User: What chemical problem does this site on the Gordonia tail assembly chaperone pose?

Model: Its helices and loops mix hydrophobic side chains with charged ones, many acidic. A binder must cover the greasy parts without burying charges unpaired. Nothing here is assayed: structures and binding effects are all model predictions.

User: The target sequence is: MAKHIITPADSPDVQVEFEIPRAGKAPLEFTVPRIDYSADFEKRLADWAGERMKVTQDGDGADVVPDPISDREAIIAQLRIAGNLKAATVKQIETLTNGELNQIYGIWTEQSKVTVGESEASDS

The starting nanobody is: EVKLVESGGGLVQPGGSLRLSCAASGSISSMRRMGWYRQTPGKQRDLVADISSNGITFYGDSVKGRFTISRDNTKNTVYLQMNSLKPEDTAVYYCYGYDSDDHYYWGQGTQVTVSS

The predicted pose of the binder on its target:
């Protein structure tokens, strides 16, 4: 019987590579796997978000609600977690504009889509 | 003035489902995030789920895989589909919104009770 060969998570085929040119500087480069190939991504993200959004009490017992997670912070957190990015890389990503970050996020999420079931339906 | 109105709470048996809605009146196109916290008596509010205007979602660990948040920006409404409900999900669920001027808005809360 024929074996079915599965694409492993470390395959370059499931990595999304980014290059952001910067005038007068080396380009910023980093790689993040597709979301569905990032181990325990949803759990690690939920753990981070739960801690980040934890309601605490001040010295008088009043609730302290943290500032909500902005889209900028959310995008950076997702890239950091999914790619297990080094702190130095994250610091460089934090210098990008919202437009650059939104572009990166759009590409990453689009390339992360699972379309196998759609392709089978389309073959009819 | 922005007002948030929750609906859809109630009594349900374990394993059941409920769908919460939260409609914002006023200029909601400026809401950066909307979502839900829940609170049991004597405890702090815990994040259940939230969603940004761009569809970025977060879930609390205890509800991941069972609850789904969604948002209809054209109706200024956020929804929470709650499946596989457990007695530990019993709480008051508060809708919240966070606008572009860094203001929080809270609903009055809706009771969800999961009991046999």
């Amino acid at each position: 019987m024929a074996k079915h060969i599965i694409t492993p998570a470390d395959s370059p085929d499931v990595q999304v590579e980014f290059e952001i040119p910067r005038a007068g500087k080396a380009p910023l480069e980093f790689t993040v796997p597709r979301i569905d190939y990032s181990a325990d991504f949803e759990k690690r993200l939920a753990d981070w978000a739960g801690e980040r959004m934890k309601v605490t009490q001040d010295g008088d017992g009043a609730d302290v609600v943290p500032d909500p997670i902005s889209d900028r912070e959310a995008i950076i957190a997702q890239l950091r977690i999914a790619g297990n990015l080094k702190a130095a890389t994250v610091k460089q990503i934090e210098t990008l504009t919202n437009g650059e970050l939104n572009q990166i996020y759009g590409i990453w999420t689009e390339q992360s889509k699972v379309t196998v079931g759609e392709s089978e339906a389309s073959d009819s | 003035e922005v007002k948030l109105v929750e609906s859809g709470g109630g009594l349900v048996q374990p394993g059941g489902s409920l769908r919460l809605s939260c409609a914002a009146s006023g200029s909601i196109s400026s809401m950066r995030r909307m979502g839900w916290y829940r609170q049991t008596p004597g405890k702090q509010r815990d994040l259940v789920a939230d969603i940004s205007s761009n569809g970025i979602t977060f879930y609390g660990d205890s509800v991941k895989g069972r609850f789904t948040i969604s948002r209809d920006n054209t109706k200024n409404t956020v929804y929470l589909q709650m499946n596989s409900l457990k007695p530990e999900d019993t709480a008051v669920y508060y809708c919240y919104g966070y606008d572009s001027d860094d203001h929080y808005y809270w609903g009055q809360g809706t009771q969800v009770t999961v009991s046999s």

Numbering is sequential along each chain, with no antibody scheme. Substitutions are in the binder, and each trial is compared with the reference, the best design so far.

The first trial combines Ile56→Lys and Tyr98→Phe. Ile56, in CDR2, rests against target Asp71, Ala74, Ile75 and Tyr105; Tyr98, in CDR3, against target Pro68. Is binding increased, decreased or unchanged?

Model: Greatly decreased, the model predicts. It finds no reliable pose. Lysine's charge may suit that partly hydrophobic patch poorly, but the two substitutions cannot be separated.

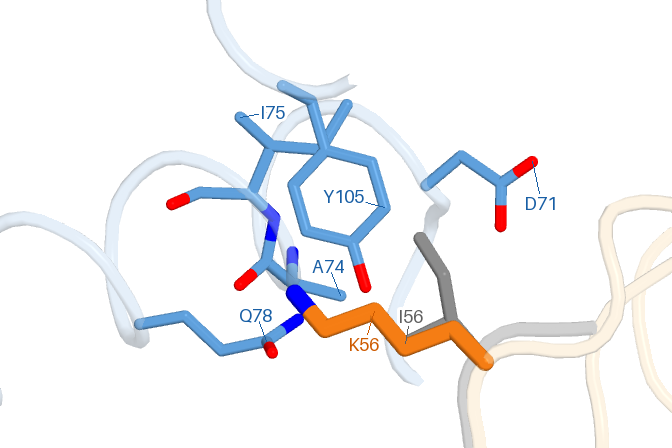
Ile56→Lys overlaid on the reference pose near target Asp71, Ile75 and Tyr105, with the old side chain gray, the new orange and target residues blue. The close-ups each come from a single predicted structure, whose polar contacts are dashed; only those that persist from model to model count as bonds in the text.

User: Phe58, in CDR2, lies against target Leu45, Trp48, Ala49, Ile69 and Ala74. Does Phe58→Tyr lose affinity?

Model: Yes, predicted affinity falls sharply. The binder's placement becomes uncertain, perhaps because this hydrophobic pocket lacks room for the added hydroxyl.

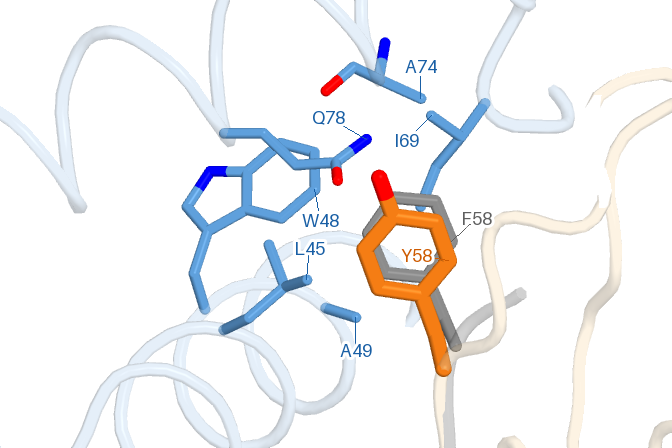
Phe58→Tyr beside target Leu45, Trp48 and Ile69.

User: Arg33, in CDR1, forms a salt bridge with target Asp71 and hydrogen-bonds to the target's Ile69 backbone. Could Arg33→Leu cost some grip?

Model: Yes, the modelled grip loosens greatly. No dependable complex emerges, probably because leucine can make neither polar interaction.

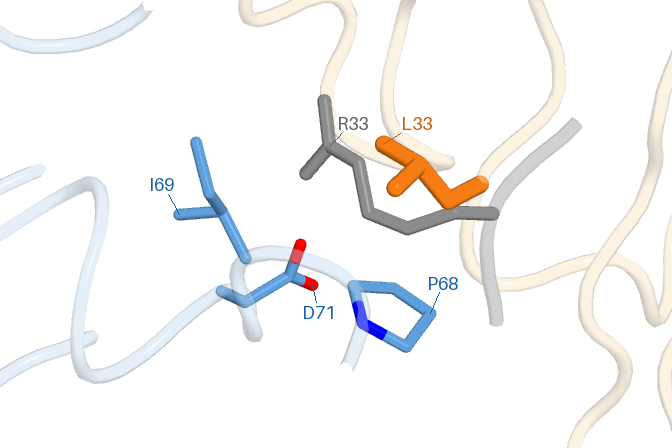
Arg33→Leu near target Ile69 and Asp71.

User: Neither Arg32 in CDR1 nor Asp102 in CDR3 steadily touches the target. Is Arg32→Lys with Asp102→Asn a gain, a loss or neutral?

Model: A predicted gain, and this becomes the reference. Neither new residue makes steady contact, and binder Ile56 loses target Ala74, so contacts do not explain it. Removing a negative charge might help against an acidic surface.

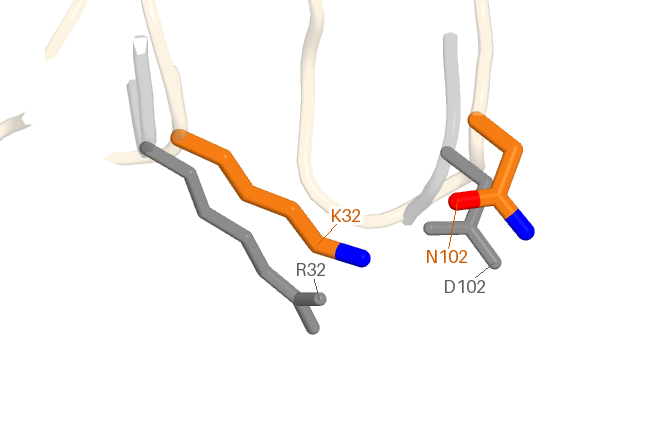
Arg32→Lys and Asp102→Asn, with no target residue close enough to draw.

User: Ile56 now meets target Asp71, Ile75 and Tyr105, while Tyr59 in CDR2 grazes target Ala46. How would you classify Ile56→Tyr with Tyr59→Met?

Model: Predicted binding is much decreased. The pose is unreliable. A ring may be too bulky at position 56, though Met59 could contribute.

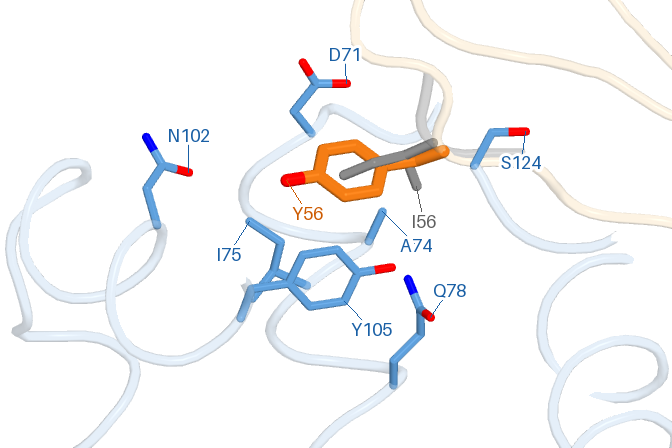
Ile56→Tyr near target Asp71, Ile75 and Tyr105.

User: Ser52, in CDR2, hydrogen-bonds to target Asp71. Tyr104, in CDR3, covers target Val65 and Pro68 and hydrogen-bonds to the target's Pro66 backbone. Does Ser52→Arg with Tyr104→Trp lose affinity?

Model: Yes, a great deal in the prediction. No clear binding arrangement remains. Both side chains grow, and either could crowd its partners.

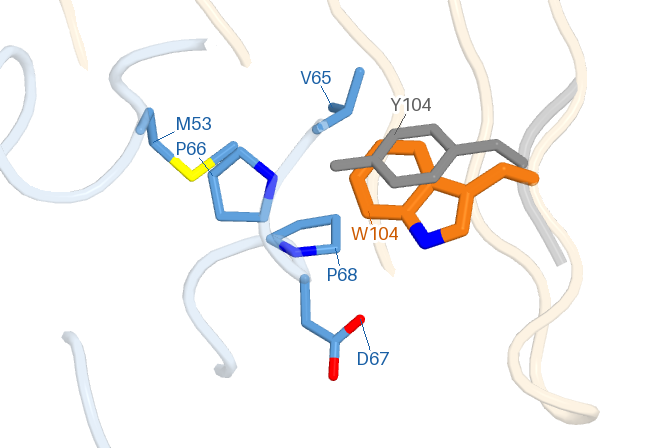
Tyr104→Trp overlaid on the reference pose near target Val65, Pro66 and Pro68.

User: Could Ser52→Asp alone, at that hydrogen bond to target Asp71, cost grip?

Model: Yes, the computed grip is far looser. The model cannot settle on a pose, plausibly because a hydrogen-bond donor gives way to a carboxylate that repels Asp71.

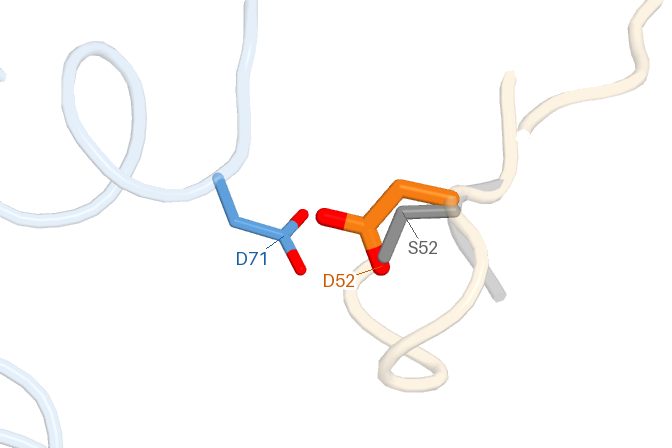
Ser52→Asp overlaid on the reference pose beside target Asp71.

User: Ser52 and Ile56 both touch target Asp71. What label fits Ser52→Gln with Ile56→Val?

Model: A large predicted loss. Docking is uncertain. Glutamine can donate a hydrogen bond but may be too long, while valine offers less surface for packing.

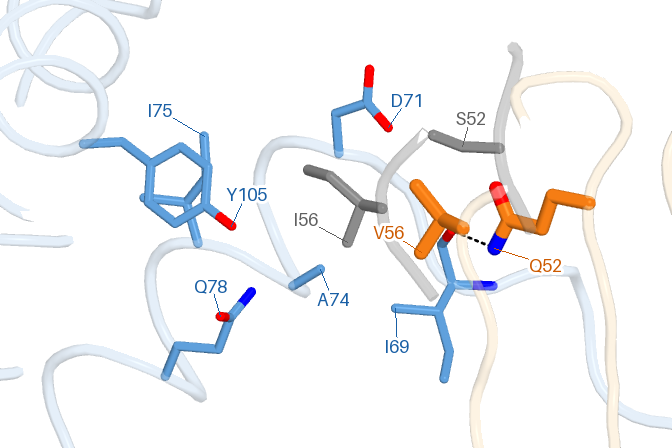
Ile56→Val and Ser52→Gln near target Asp71, Ile75 and Tyr105.

User: At those same contacts, how would you classify Ser52→Arg with Ile56→Met?

Model: Expected binding is strongly decreased. Again there is no trustworthy pose. Arginine complements target Asp71 in charge but may not fit, and methionine lacks isoleucine's branched shape.

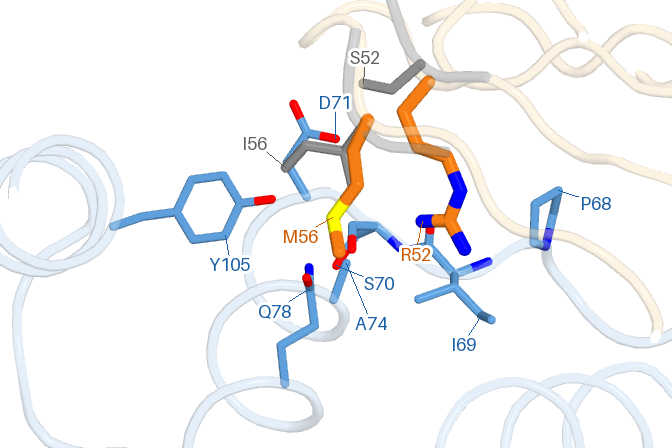
Ile56→Met and Ser52→Arg overlaid on the reference pose near target Asp71 and Tyr105.

User: Does Ile56→Ala alone, facing target Asp71, Ile75 and Tyr105, lose affinity?

Model: Yes, much of its predicted affinity. The complex is poorly defined. This isolates position 56 and suggests that a methyl group cannot fill isoleucine's space.

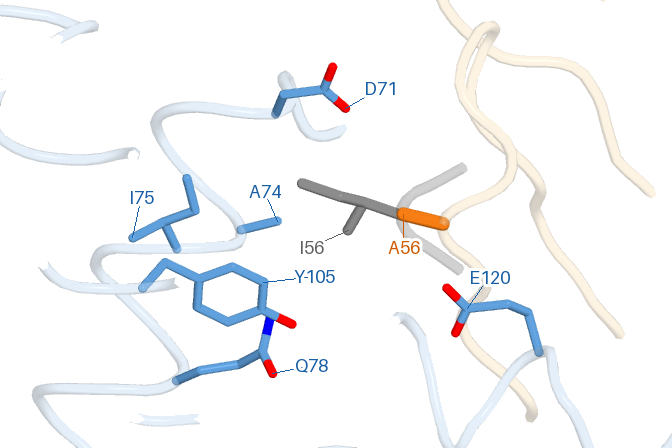
Ile56→Ala near target Asp71, Ile75 and Tyr105.

User: Could Phe58→Gln, in the pocket around target Leu45, Trp48 and Ile69, cost grip?

Model: No, the predicted grip stays about as before, and the reference stands. Gln58 keeps only target Ile69, while binder Tyr37 gains packing on target Met53 and binder Asp61 on target Ala46. These may compensate. Since polar glutamine is tolerated, tyrosine's difficulty looks more like size or rigidity.

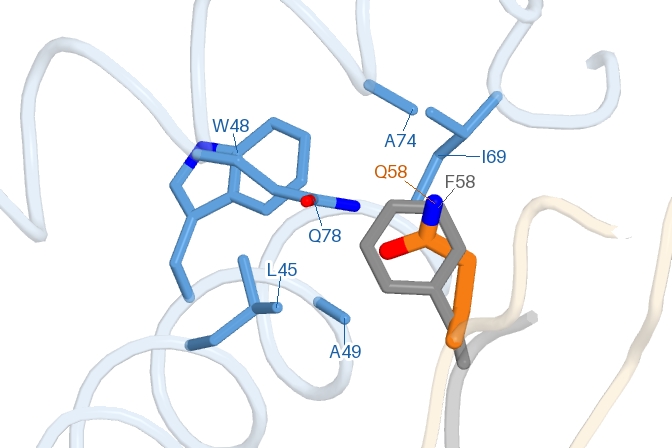
Phe58→Gln among target Leu45, Trp48 and Ile69.

User: In CDR3, Tyr96 brushes target Met53 and Pro68. Tyr98 now lies against target Asp67 and Pro68, hydrogen-bonding to Asp67. Is Tyr96→Asn with Tyr98→Ile a gain, a loss or neutral?

Model: A heavy loss in the model. No convincing pose appears. Removing two neighbouring rings may unsettle the loop, but neither substitution is isolated.

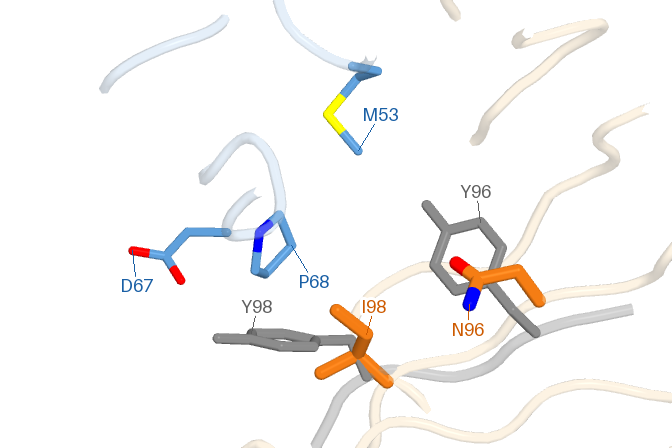
Tyr98→Ile and Tyr96→Asn near target Met53, Asp67 and Pro68.

User: Ser52 bonds to target Asp71, and Tyr98 to target Asp67. Classify Ser52→Arg with Tyr98→Met.

Model: Predicted binding is sharply decreased. The binder has no assured position. Arg52 recurs in three poor variants, which makes it suspect, although it never appears alone.

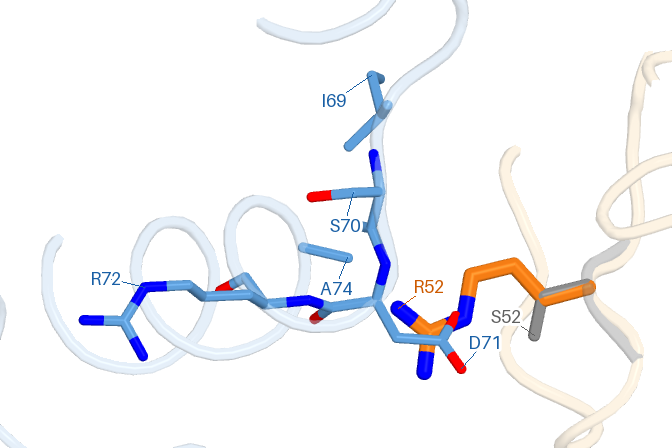
Ser52→Arg overlaid on the reference pose near target Ser70, Asp71 and Arg72.

User: Tyr104 holds the target's Val65, Pro66 and Pro68. Does Tyr104→Asp lose affinity?

Model: Yes, the predicted drop is large. Asp104 makes no steady contact, and binder Arg33 loses its salt bridge to target Asp71. Binder Arg33, Ile56 and Tyr98 gain packing on target Ile69, Ala74 and Val65, respectively, without making up the difference. A small, charged group probably cannot replace a ring on this hydrophobic loop.

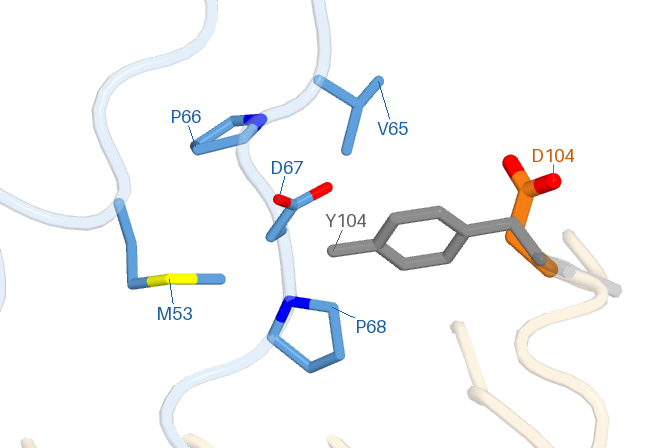
Tyr104→Asp near target Val65, Pro66 and Pro68.

User: Ser53, in CDR2, has no steady contact, while Tyr98 engages target Asp67 and Pro68. Could Ser53→Leu with Tyr98→Thr cost grip?

Model: No, the modelled grip tightens, making this the reference. Leu53 has no steady partner, and Thr98 keeps only Pro68. Binder Tyr37, Gln44 and Ile56 gain packing on target Met53, Thr56 and Ala74, respectively. The binder may sit better overall, though neither substitution alone can take credit.

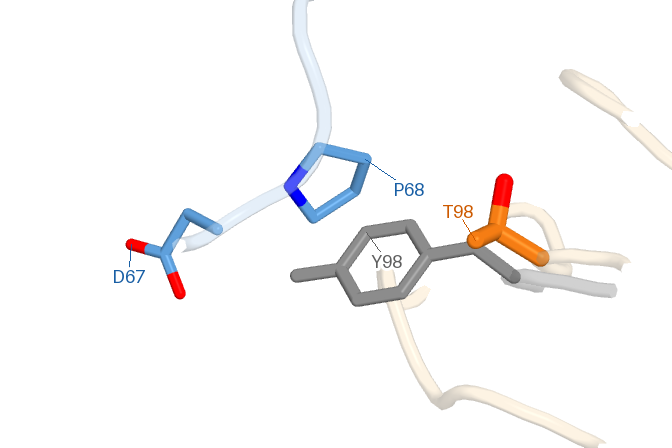
Tyr98→Thr near target Asp67 and Pro68.

User: Phe58 still touches target Leu45, Trp48, Ala49, Ile69 and Ala74. What label fits Phe58→Leu?

Model: A predicted gain, and it is carried forward as the reference. Leu58 keeps those partners except Ala74. Binder Asp50 gains packing on target Met53, while binder Tyr37 loses its packing there and binder Ile56 loses Ala74. Leucine may fit more easily than a ring while covering more of the pocket than glutamine.

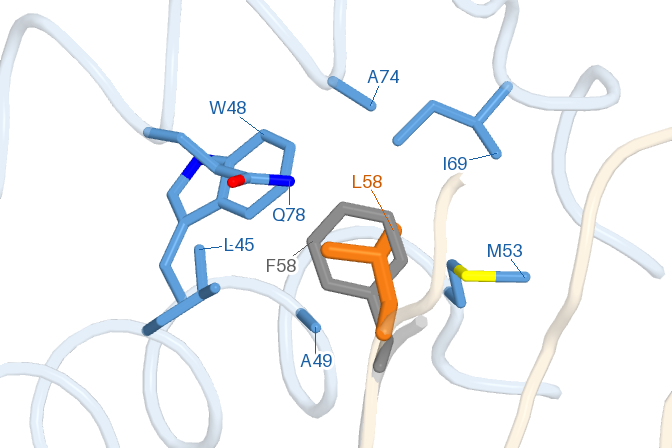
Phe58→Leu among target Leu45, Trp48, Ala49 and Ile69.

User: Arg33 now rests on target Ile69 and pairs with target Asp71, and Leu58 occupies the pocket. How would you classify Arg33→Lys with Leu58→Gly?

Model: Computed binding is greatly decreased. No pose is dependable. Glycine would leave the pocket empty, and lysine keeps arginine's charge but not its geometry; either could matter.

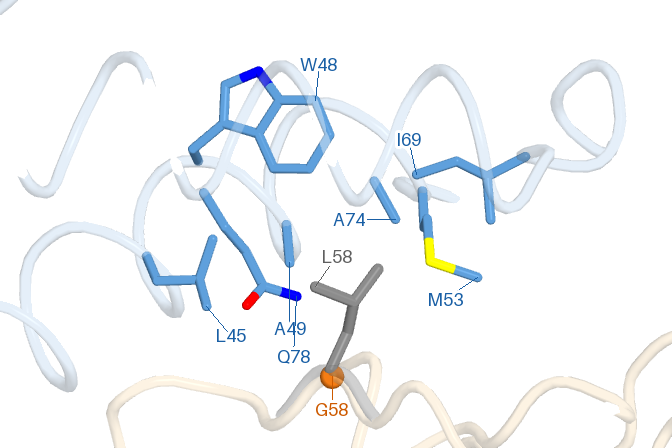
Leu58→Gly overlaid on the reference pose near target Leu45, Trp48 and Ile69.

User: Which design is best overall?

Model: The one carrying Arg32→Lys, Ser53→Leu, Phe58→Leu, Tyr98→Thr and Asp102→Asn. It is predicted to bind far better than the start, with a confidently modelled interface in which binder Asn102 now touches target Pro68.

Its sequence is: EVKLVESGGGLVQPGGSLRLSCAASGSISSMKRMGWYRQTPGKQRDLVADISLNGITLYGDSVKGRFTISRDNTKNTVYLQMNSLKPEDTAVYYCYGTDSDNHYYWGQGTQVTVSS

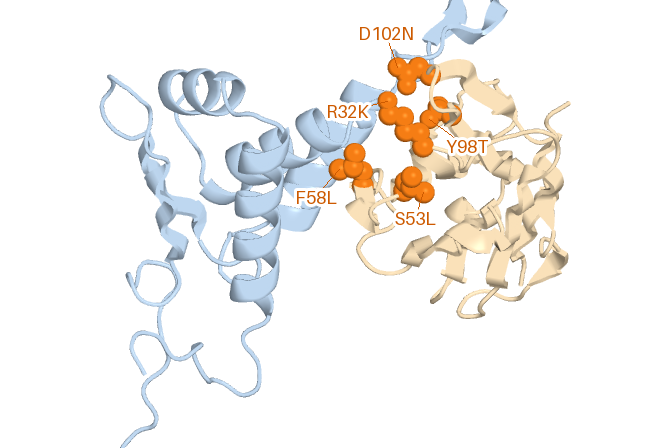
The final complex, with the target pale blue, the binder pale orange and substituted side chains as orange spheres.

User: What does this target want from a binder?

Model: Around target Asp71, the predictions favor binder Arg33 for the salt bridge, small hydrogen-bond donors at Ser52 and Asn54, and branched, hydrophobic Ile56 alongside. They favor leucine at binder position 58 for the pocket, and Tyr104 over target Val65 to Pro68. Position 98 need not be aromatic.

Binder framework residues complete the modelled interface, though no trial varies them. Tyr37 and Leu47 meet target Met53, and Trp106 meets target Val65. Arg45 and Asp61 form salt bridges with target Asp63 and Lys43, respectively.

The predictions argue against aspartate at binder positions 52 or 104, leucine at 33, alanine at 56 and tyrosine at 58. Long side chains at 52 also look unfavorable, although that evidence comes only from paired substitutions.